Designing a minibinder for a Frankiaceae recombinase domain

The target is a resolvase/invertase-type recombinase catalytic domain-containing protein from Frankiaceae.

Target sequence: MPQTFYGYISLESDDETEIERLHDLLTAHAQAEGLTLSEILVDRNTPPGRIIRAGLTVILDALLRTEGCGVLIAGPHQFSSIPAVRRTIQREIESLGATVLVIPGTQTTQRFPLPNPA

Starting binder sequence: QISEEEALRELRKMRYNRRFRRAVRRSAKESRRNGGGKKGDRTRYFDAAQVRKLRELFLEMEA

Structure prediction before any mutation:
Amino acid sequence: MPQTFYGYISLESDDETEIERLHDLLTAHAQAEGLTLSEILVDRNTPPGRIIRAGLTVILDALLRTEGCGVLIAGPHQFSSIPAVRRTIQREIESLGATVLVIPGTQTTQRFPLPNPA
Amino acid sequence: QISEEEALRELRKMRYNRRFRRAVRRSAKESRRNGGGKKGDRTRYFDAAQVRKLRELFLEMEA
Repeated sequence: MPQTFYGYISLESDDETEIERLHDLLTAHAQAEGLTLSEILVDRNTPPGRIIRAGLTVILDALLRTEGCGVLIAGPHQFSSIPAVRRTIQREIESLGATVLVIPGTQTTQRFPLPNPA
Repeated sequence: QISEEEALRELRKMRYNRRFRRAVRRSAKESRRNGGGKKGDRTRYFDAAQVRKLRELFLEMEA
């Protein structure tokens, strides 16, 4: 199991609140699982069909240079909402010897702050 | 709708283009400095100008 992960965040928009939420989700998961999170790469304003992305390129370049790394994403659609693009990105990452780890679950639960302990 | 073959072709262009990857790495170092707040140097963001320059560079090299 890889001990070092690169976090990846991709959004179609430039929603900084959502980016911070996803960043904190990745960080909390890595901490809870004892994973070393090396860097978190963020691609803003990225249409789901776009393949050439700066953050994704940094990750691919790092994987070409370093063995035994993983890529951590907050959900299955973070690579893309288009299934063909998502599968292709994941397959390419795995072909470089890296593990793709997806944080399980949905984003329907708000963990902090809880609305009211009433 | 982009196919798996088209997506793979695009990804492989990035993989084979060391000049492009080096340019992206350099831009990432600049992003780390610019985003050195509470999230520190662990998180890398790319602004619109950086993305535009990198995309133009990729298209130039592809030709």

All structures here are computed rather than measured, so every effect on binding is a prediction.

1. What does L8V+F58M do to the starting binder, our first reference? Binder Leu8 rests on target Thr88, and binder Phe58 on target Ile52. Prediction: The pair is expected to impair binding and is dropped. Both new residues keep the same partners, so the contacts leave the loss unexplained.

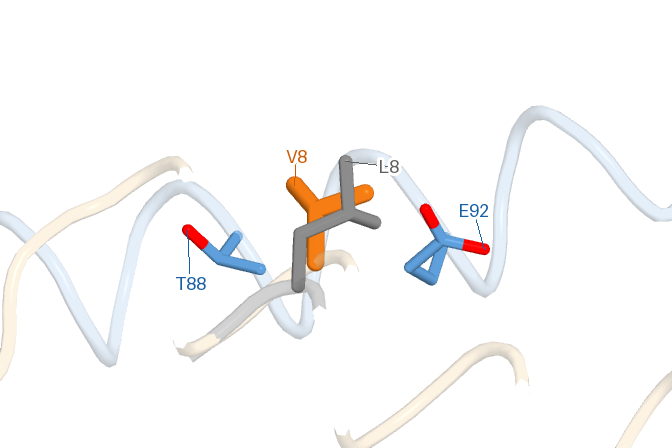
L8V beside target Thr88 and Glu92, with the old side chain gray, the new one orange and target residues blue. In every panel, a dashed line is a polar contact in that particular model; some don't hold up in repeat predictions, and the text doesn't count them.

2. How does F20V fare? Phe20, in the binder's second helix, lies against target Ile52 and Thr57. Prediction: The change is deleterious and is set aside. No reliable bound arrangement emerges, perhaps because valine cannot fill the space that the ring occupies.

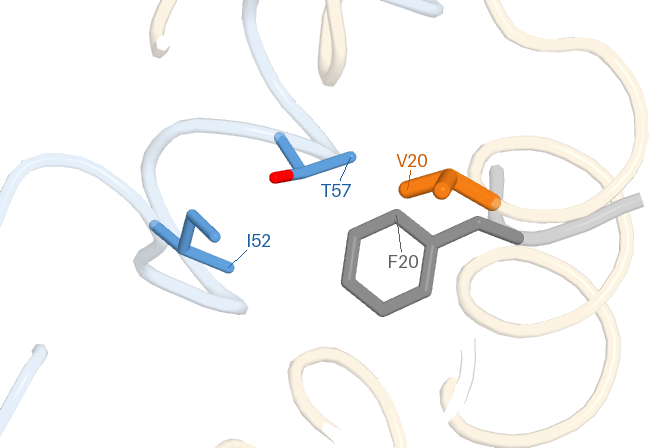
F20V with target Ile52 and Thr57.

3. What follows from T43V? Binder loop residue Thr43 hydrogen-bonds to target His23 and touches Ile40. Prediction: The effect is neutral, and the reference stays. Valine lacks the hydroxyl and only grazes target His23, Ile40 and Val42, suggesting that the hydrogen bond contributes little.

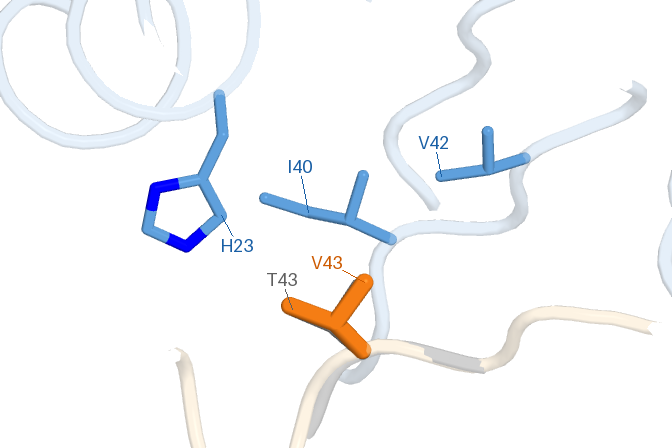
T43V with target His23, Ile40 and Val42.

4. What is the effect of E10I? Glu10, in the binder's first helix, leans on target Ile51. Prediction: This change is expected to improve binding and enters the reference. Ile10 meets both Ile51 and Ile52, and this greasy target loop probably suits a hydrocarbon better than a carboxylate. Binder Phe20 meanwhile loses touch with Ile52.

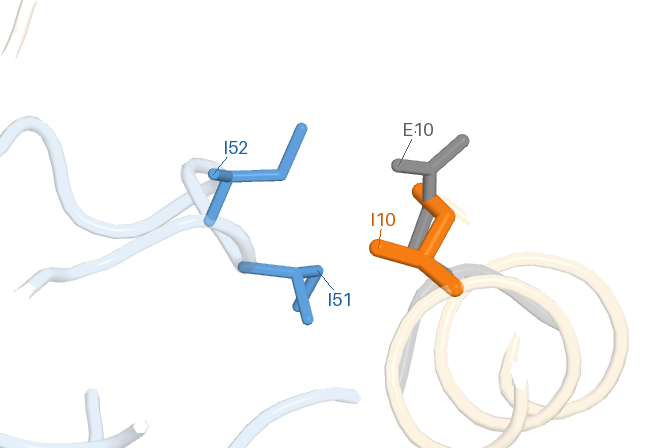
E10I with target Ile51 and Ile52.

5. What happens with R32Y+R44V? Both binder arginines form salt bridges with target Glu39. Arg44 also touches target Leu41 and makes backbone hydrogen bonds with Ile40 and Val42. Prediction: The pair is beneficial, and both changes are carried forward. Tyr32 finds no lasting partner, while Val44 keeps the backbone bonds and the Leu41 contact. Valine favors extended backbones and may suit pairing with the target strand, but this round cannot separate the changes.

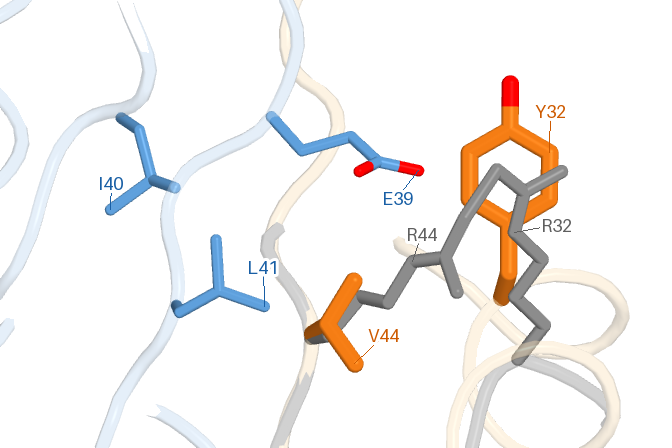
R32Y+R44V with target Glu39, Ile40 and Leu41.

6. Where does L11Q+L54P lead? Binder Leu11 sits among target Ile51, Thr88, Ile89 and Glu92, while Leu54, in the binder's third helix, brushes target Ala54. Prediction: The pair is expected to destabilize the complex and is discarded. The binder shifts position. Gln11 hydrogen-bonds to the Thr88 backbone and touches Glu92 but leaves both isoleucines, and Pro54 has no consistent contact. Lost hydrophobic packing or a helix disturbed by proline could be responsible.

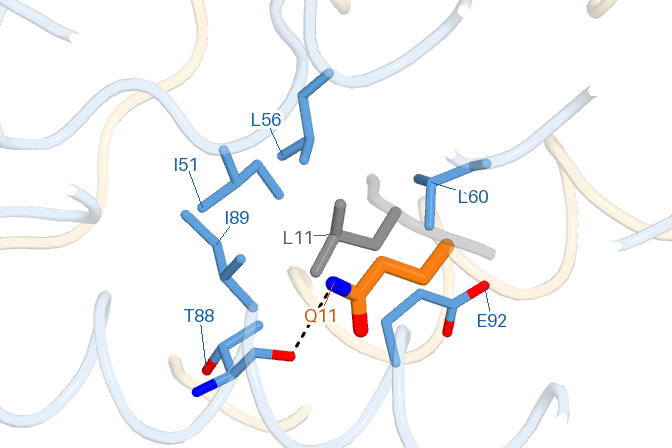
L11Q with target Ile51, Thr88, Ile89 and Glu92.

7. What does F46L do? Binder loop residue Phe46 covers target Ala54 and Gly55. Prediction: Binding is modelled as impaired, so phenylalanine stays. Leu46 retains only Ala54. A flat ring probably fits better over the surface that glycine leaves open.

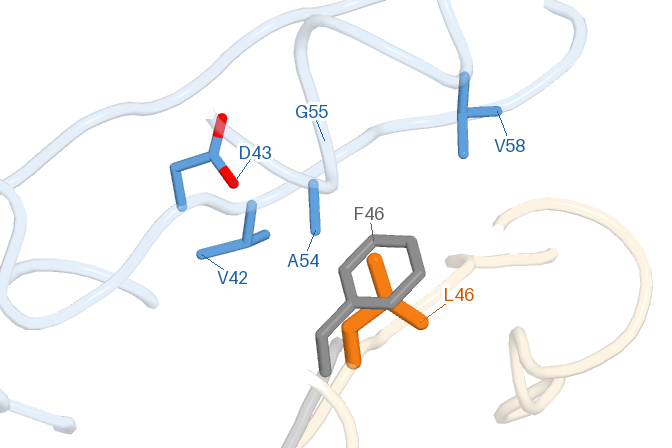
F46L with target Val42, Ala54, Gly55 and Val58.

8. How does M14D+D41Q compare with the reference? Binder Met14 touches target Ile51 and Thr57, and binder Asp41 hydrogen-bonds to target His23. Prediction: The combination is deleterious and is not kept. Gln41 spreads across target His23, Thr27, Leu37 and Ile40, trading the His23 bond for bonds to the Leu37 and Ser38 backbone. Asp14 touches only Ile52. A charge beside that hydrophobic residue may be costly, though neither change is tested alone.

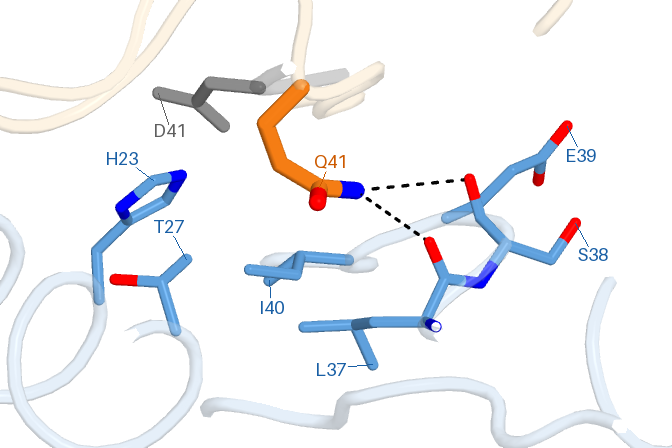
D41Q with target His23, Thr27, Leu37, Ser38 and Ile40.

9. What comes of A7L+R12E? Binder Ala7 nestles against target Ile51 and Thr88, and binder Arg12 forms a salt bridge with target Glu92. Prediction: The pair is expected to impair binding severely, leaving the reference unchanged. Leu7 keeps alanine's partners, but Glu12 has no stable contact. Repulsion from Glu92 is a plausible cause, as is crowding by the larger leucine.

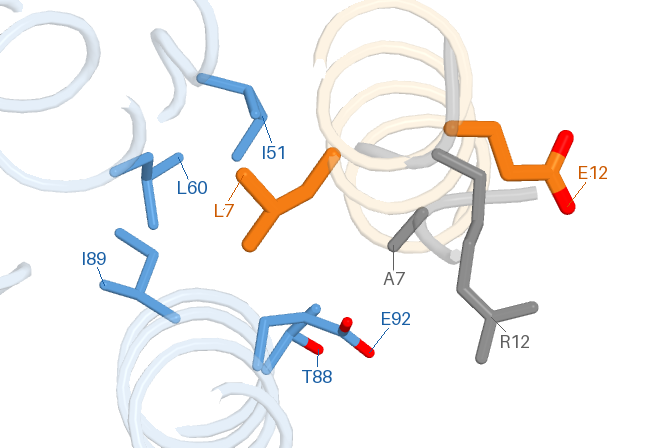
A7L+R12E with target Ile51, Thr88 and Glu92, the old binder overlaid on the new pose.

10. What about L11T+R55Q? Binder Leu11 contacts target Ile51, Thr88, Ile89 and Glu92, while binder Arg55 lies near the like charge of target Arg50. Prediction: These changes are strongly deleterious and are dropped. Gln55 removes the charge and skims Arg50 and Ile52, while Thr11 holds only Glu92. The lost packing at position 11 is the likelier cause, although it is not isolated.

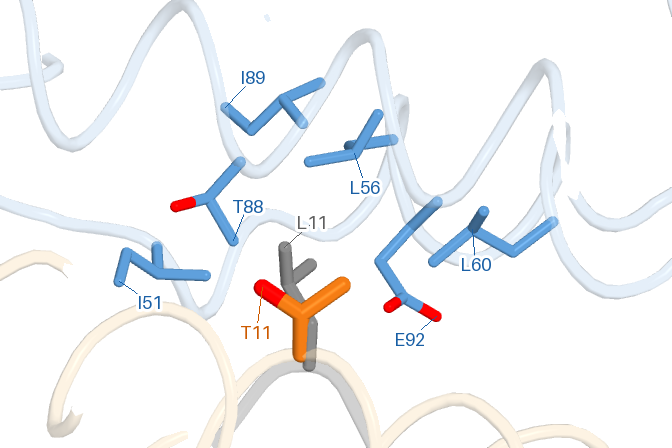
L11T with target Ile51, Thr88, Ile89 and Glu92.

11. How does L11Y fare? Again, the binder's leucine lies between target Ile51 and the helix bearing Thr88, Ile89 and Glu92. Prediction: Tyrosine is expected to stabilize the complex and joins the reference. It keeps those partners, extends to target Leu56 and Leu60, and hydrogen-bonds to the Ile51 backbone. The ring appears to fill the pocket more fully while its hydroxyl finds a polar partner.

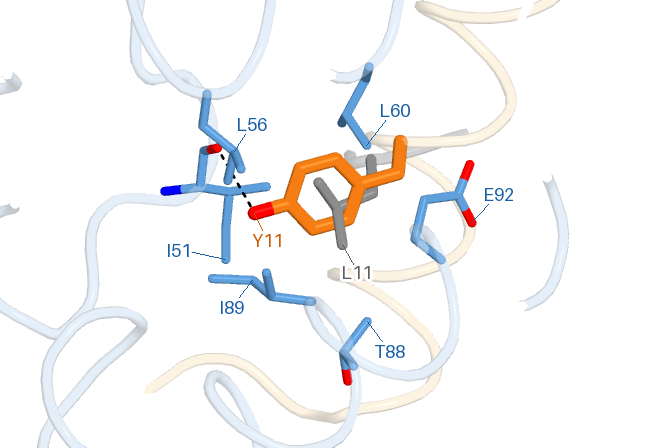
L11Y with target Ile51, Leu56, Leu60, Thr88, Ile89 and Glu92.

12. What does R25Y bring? Binder Arg25 forms a salt bridge with target Asp61 but also lies near the positive Arg65. Prediction: The change is deleterious, so arginine remains. Tyr25 makes only glancing contact with Arg65. The bridge seems to be worth more than relief from the neighboring charge.

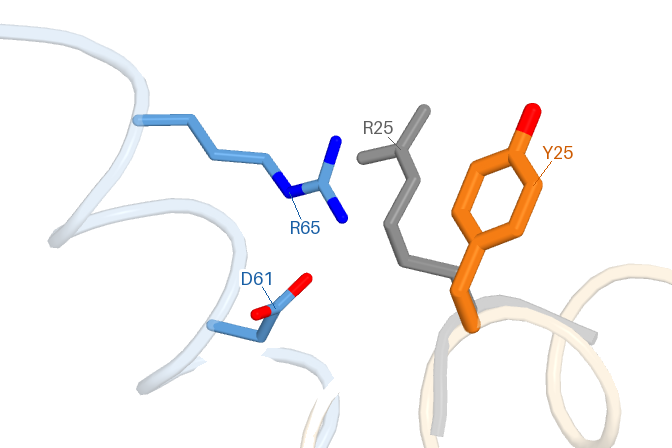
R25Y with target Asp61 and Arg65.

13. What happens with V24Y? Binder Val24 sits against Thr57 and Val58 on a target helix. Prediction: A large impairment of binding is expected, and the change is discarded. The binder has no dependable placement, possibly because tyrosine is too bulky for the gap between the helices.

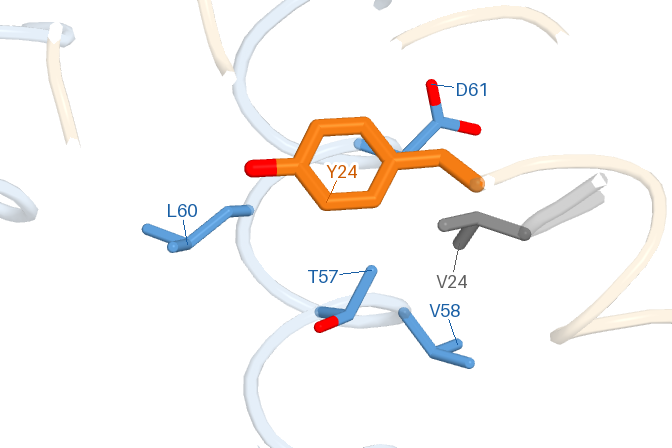
V24Y with target Thr57, Val58, Leu60 and Asp61.

14. What is the effect of I2F? Ile2, near the binder's N-terminus, touches target Ile51. Prediction: Phenylalanine is strongly deleterious and is not retained. It adds target Ala84, Val85 and Thr88, but binder Glu4 loses Ala84, Ala7 loses Thr88, and Tyr11 loses its backbone hydrogen bond. The ring may gain its contacts by displacing the first helix.

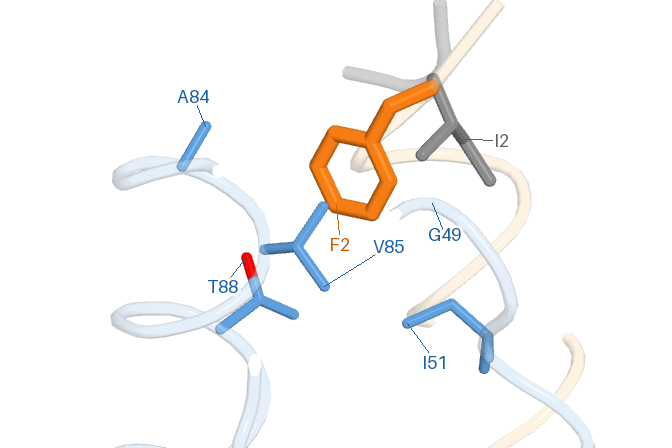
I2F with target Ile51, Ala84, Val85 and Thr88.

15. Where does Y11I lead? Binder Tyr11 bonds to the target's Ile51 backbone and contacts the pocket lined by Leu56, Leu60, Thr88, Ile89 and Glu92. Prediction: The modelled complex is greatly destabilized, so tyrosine stays. Ile11 loses the hydrogen bond, Leu56 and Thr88. Hydrophobicity alone apparently cannot replace tyrosine's reach and hydroxyl.

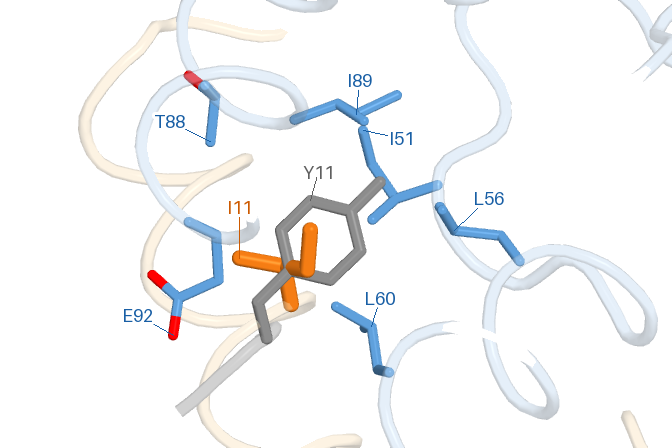
Y11I with target Ile51, Leu56, Leu60, Thr88, Ile89 and Glu92.

16. What does L54Q do? Binder Leu54 rests against target Ala54. Prediction: The change is expected to impair binding sharply and is dropped. Gln54 still touches Ala54, so the contacts hardly explain the size of the effect. Leucine may help hold the binder's own hydrophobic core together.

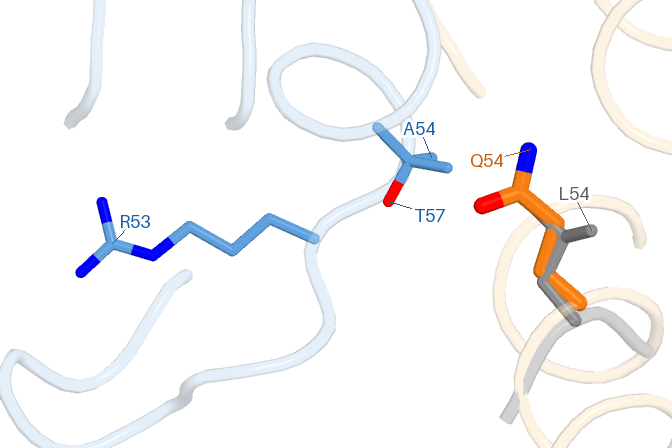
L54Q with target Arg53, Ala54 and Thr57.

17. What follows from R42A? Binder Arg42 makes a backbone hydrogen bond with target Ile40. Prediction: The change is neutral, and the reference is retained. Alanine makes the same bond, suggesting that the main chain matters more here than the side chain.

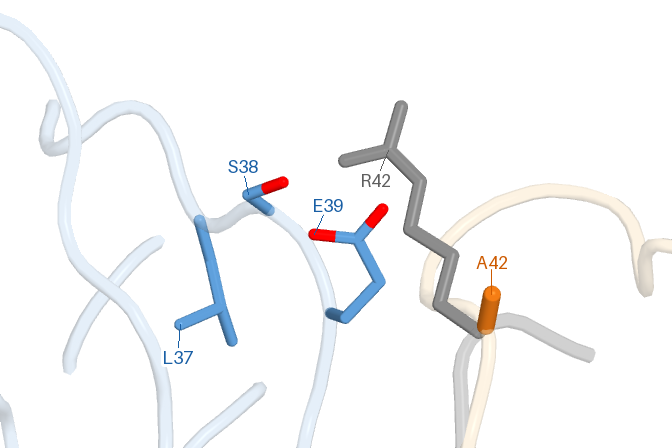
R42A with target Leu37, Ser38 and Glu39.

18. How does Y32R fare? In the current reference, binder Tyr32 lies against target Glu39. Prediction: Restoring the original arginine is expected to improve binding, and it is kept. Arg32 preserves the contact and adds a salt bridge, which probably explains the gain. This also suggests that R44V supplied the benefit in round 5.

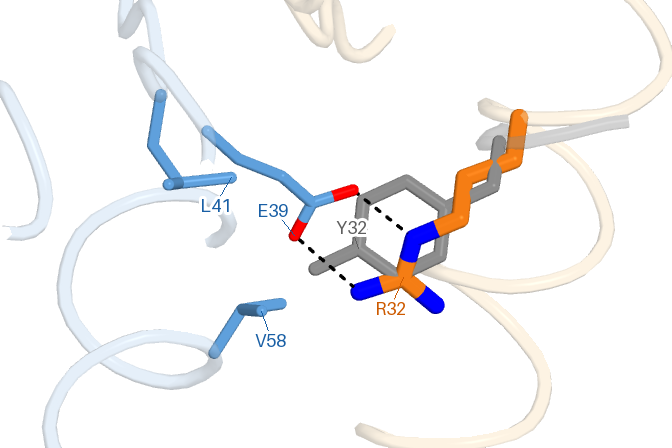
Y32R with target Glu39, Leu41 and Val58.

The best design comes from round 18 and carries E10I+L11Y+R44V. It is predicted to bind far better than the starting binder, with a confidently modelled interface.

Final binder sequence: QISEEEALRIYRKMRYNRRFRRAVRRSAKESRRNGGGKKGDRTVYFDAAQVRKLRELFLEMEA

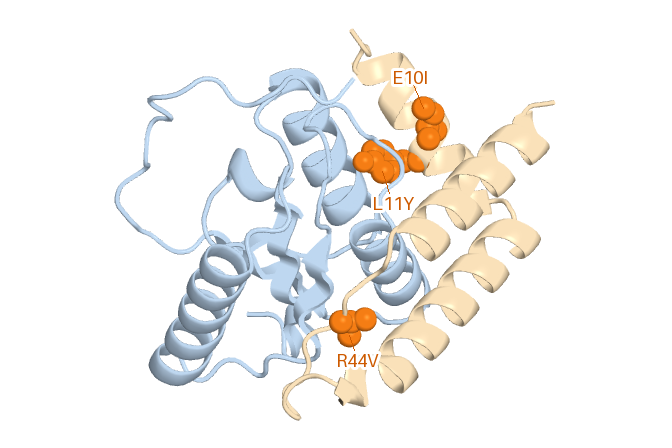
The final complex, with the target pale blue, the binder pale orange and side chains that differ from the start as orange spheres.

The predictions favor a binder that covers the target's Ile51 and Ile52 loop and fills the adjoining pocket. Tyrosine is the preferred residue at binder position 11, where it reaches target Leu56 and Leu60 and bonds to the Ile51 backbone. Isoleucine suits position 10. They also favor a compact Val24 against target Thr57 and Val58, an aromatic Phe46 over target Ala54 and Gly55, and retention of binder Ile2, Phe20 and Leu54.

Around this hydrophobic center, the predictions favor binder arginines facing target acids: Arg25 with Asp61, Arg32 with Glu39 and, less certainly, Arg12 with Glu92. Along the target strand at Ile40 to Val42, the binder pairs through its backbone, with valine apparently suited to position 44 and some freedom at positions 42 and 43. The changes to avoid are bulky rings at binder positions 2 and 24, smaller side chains at 11, 20 and 46, glutamine at 54, and probably a negative charge facing target Glu92.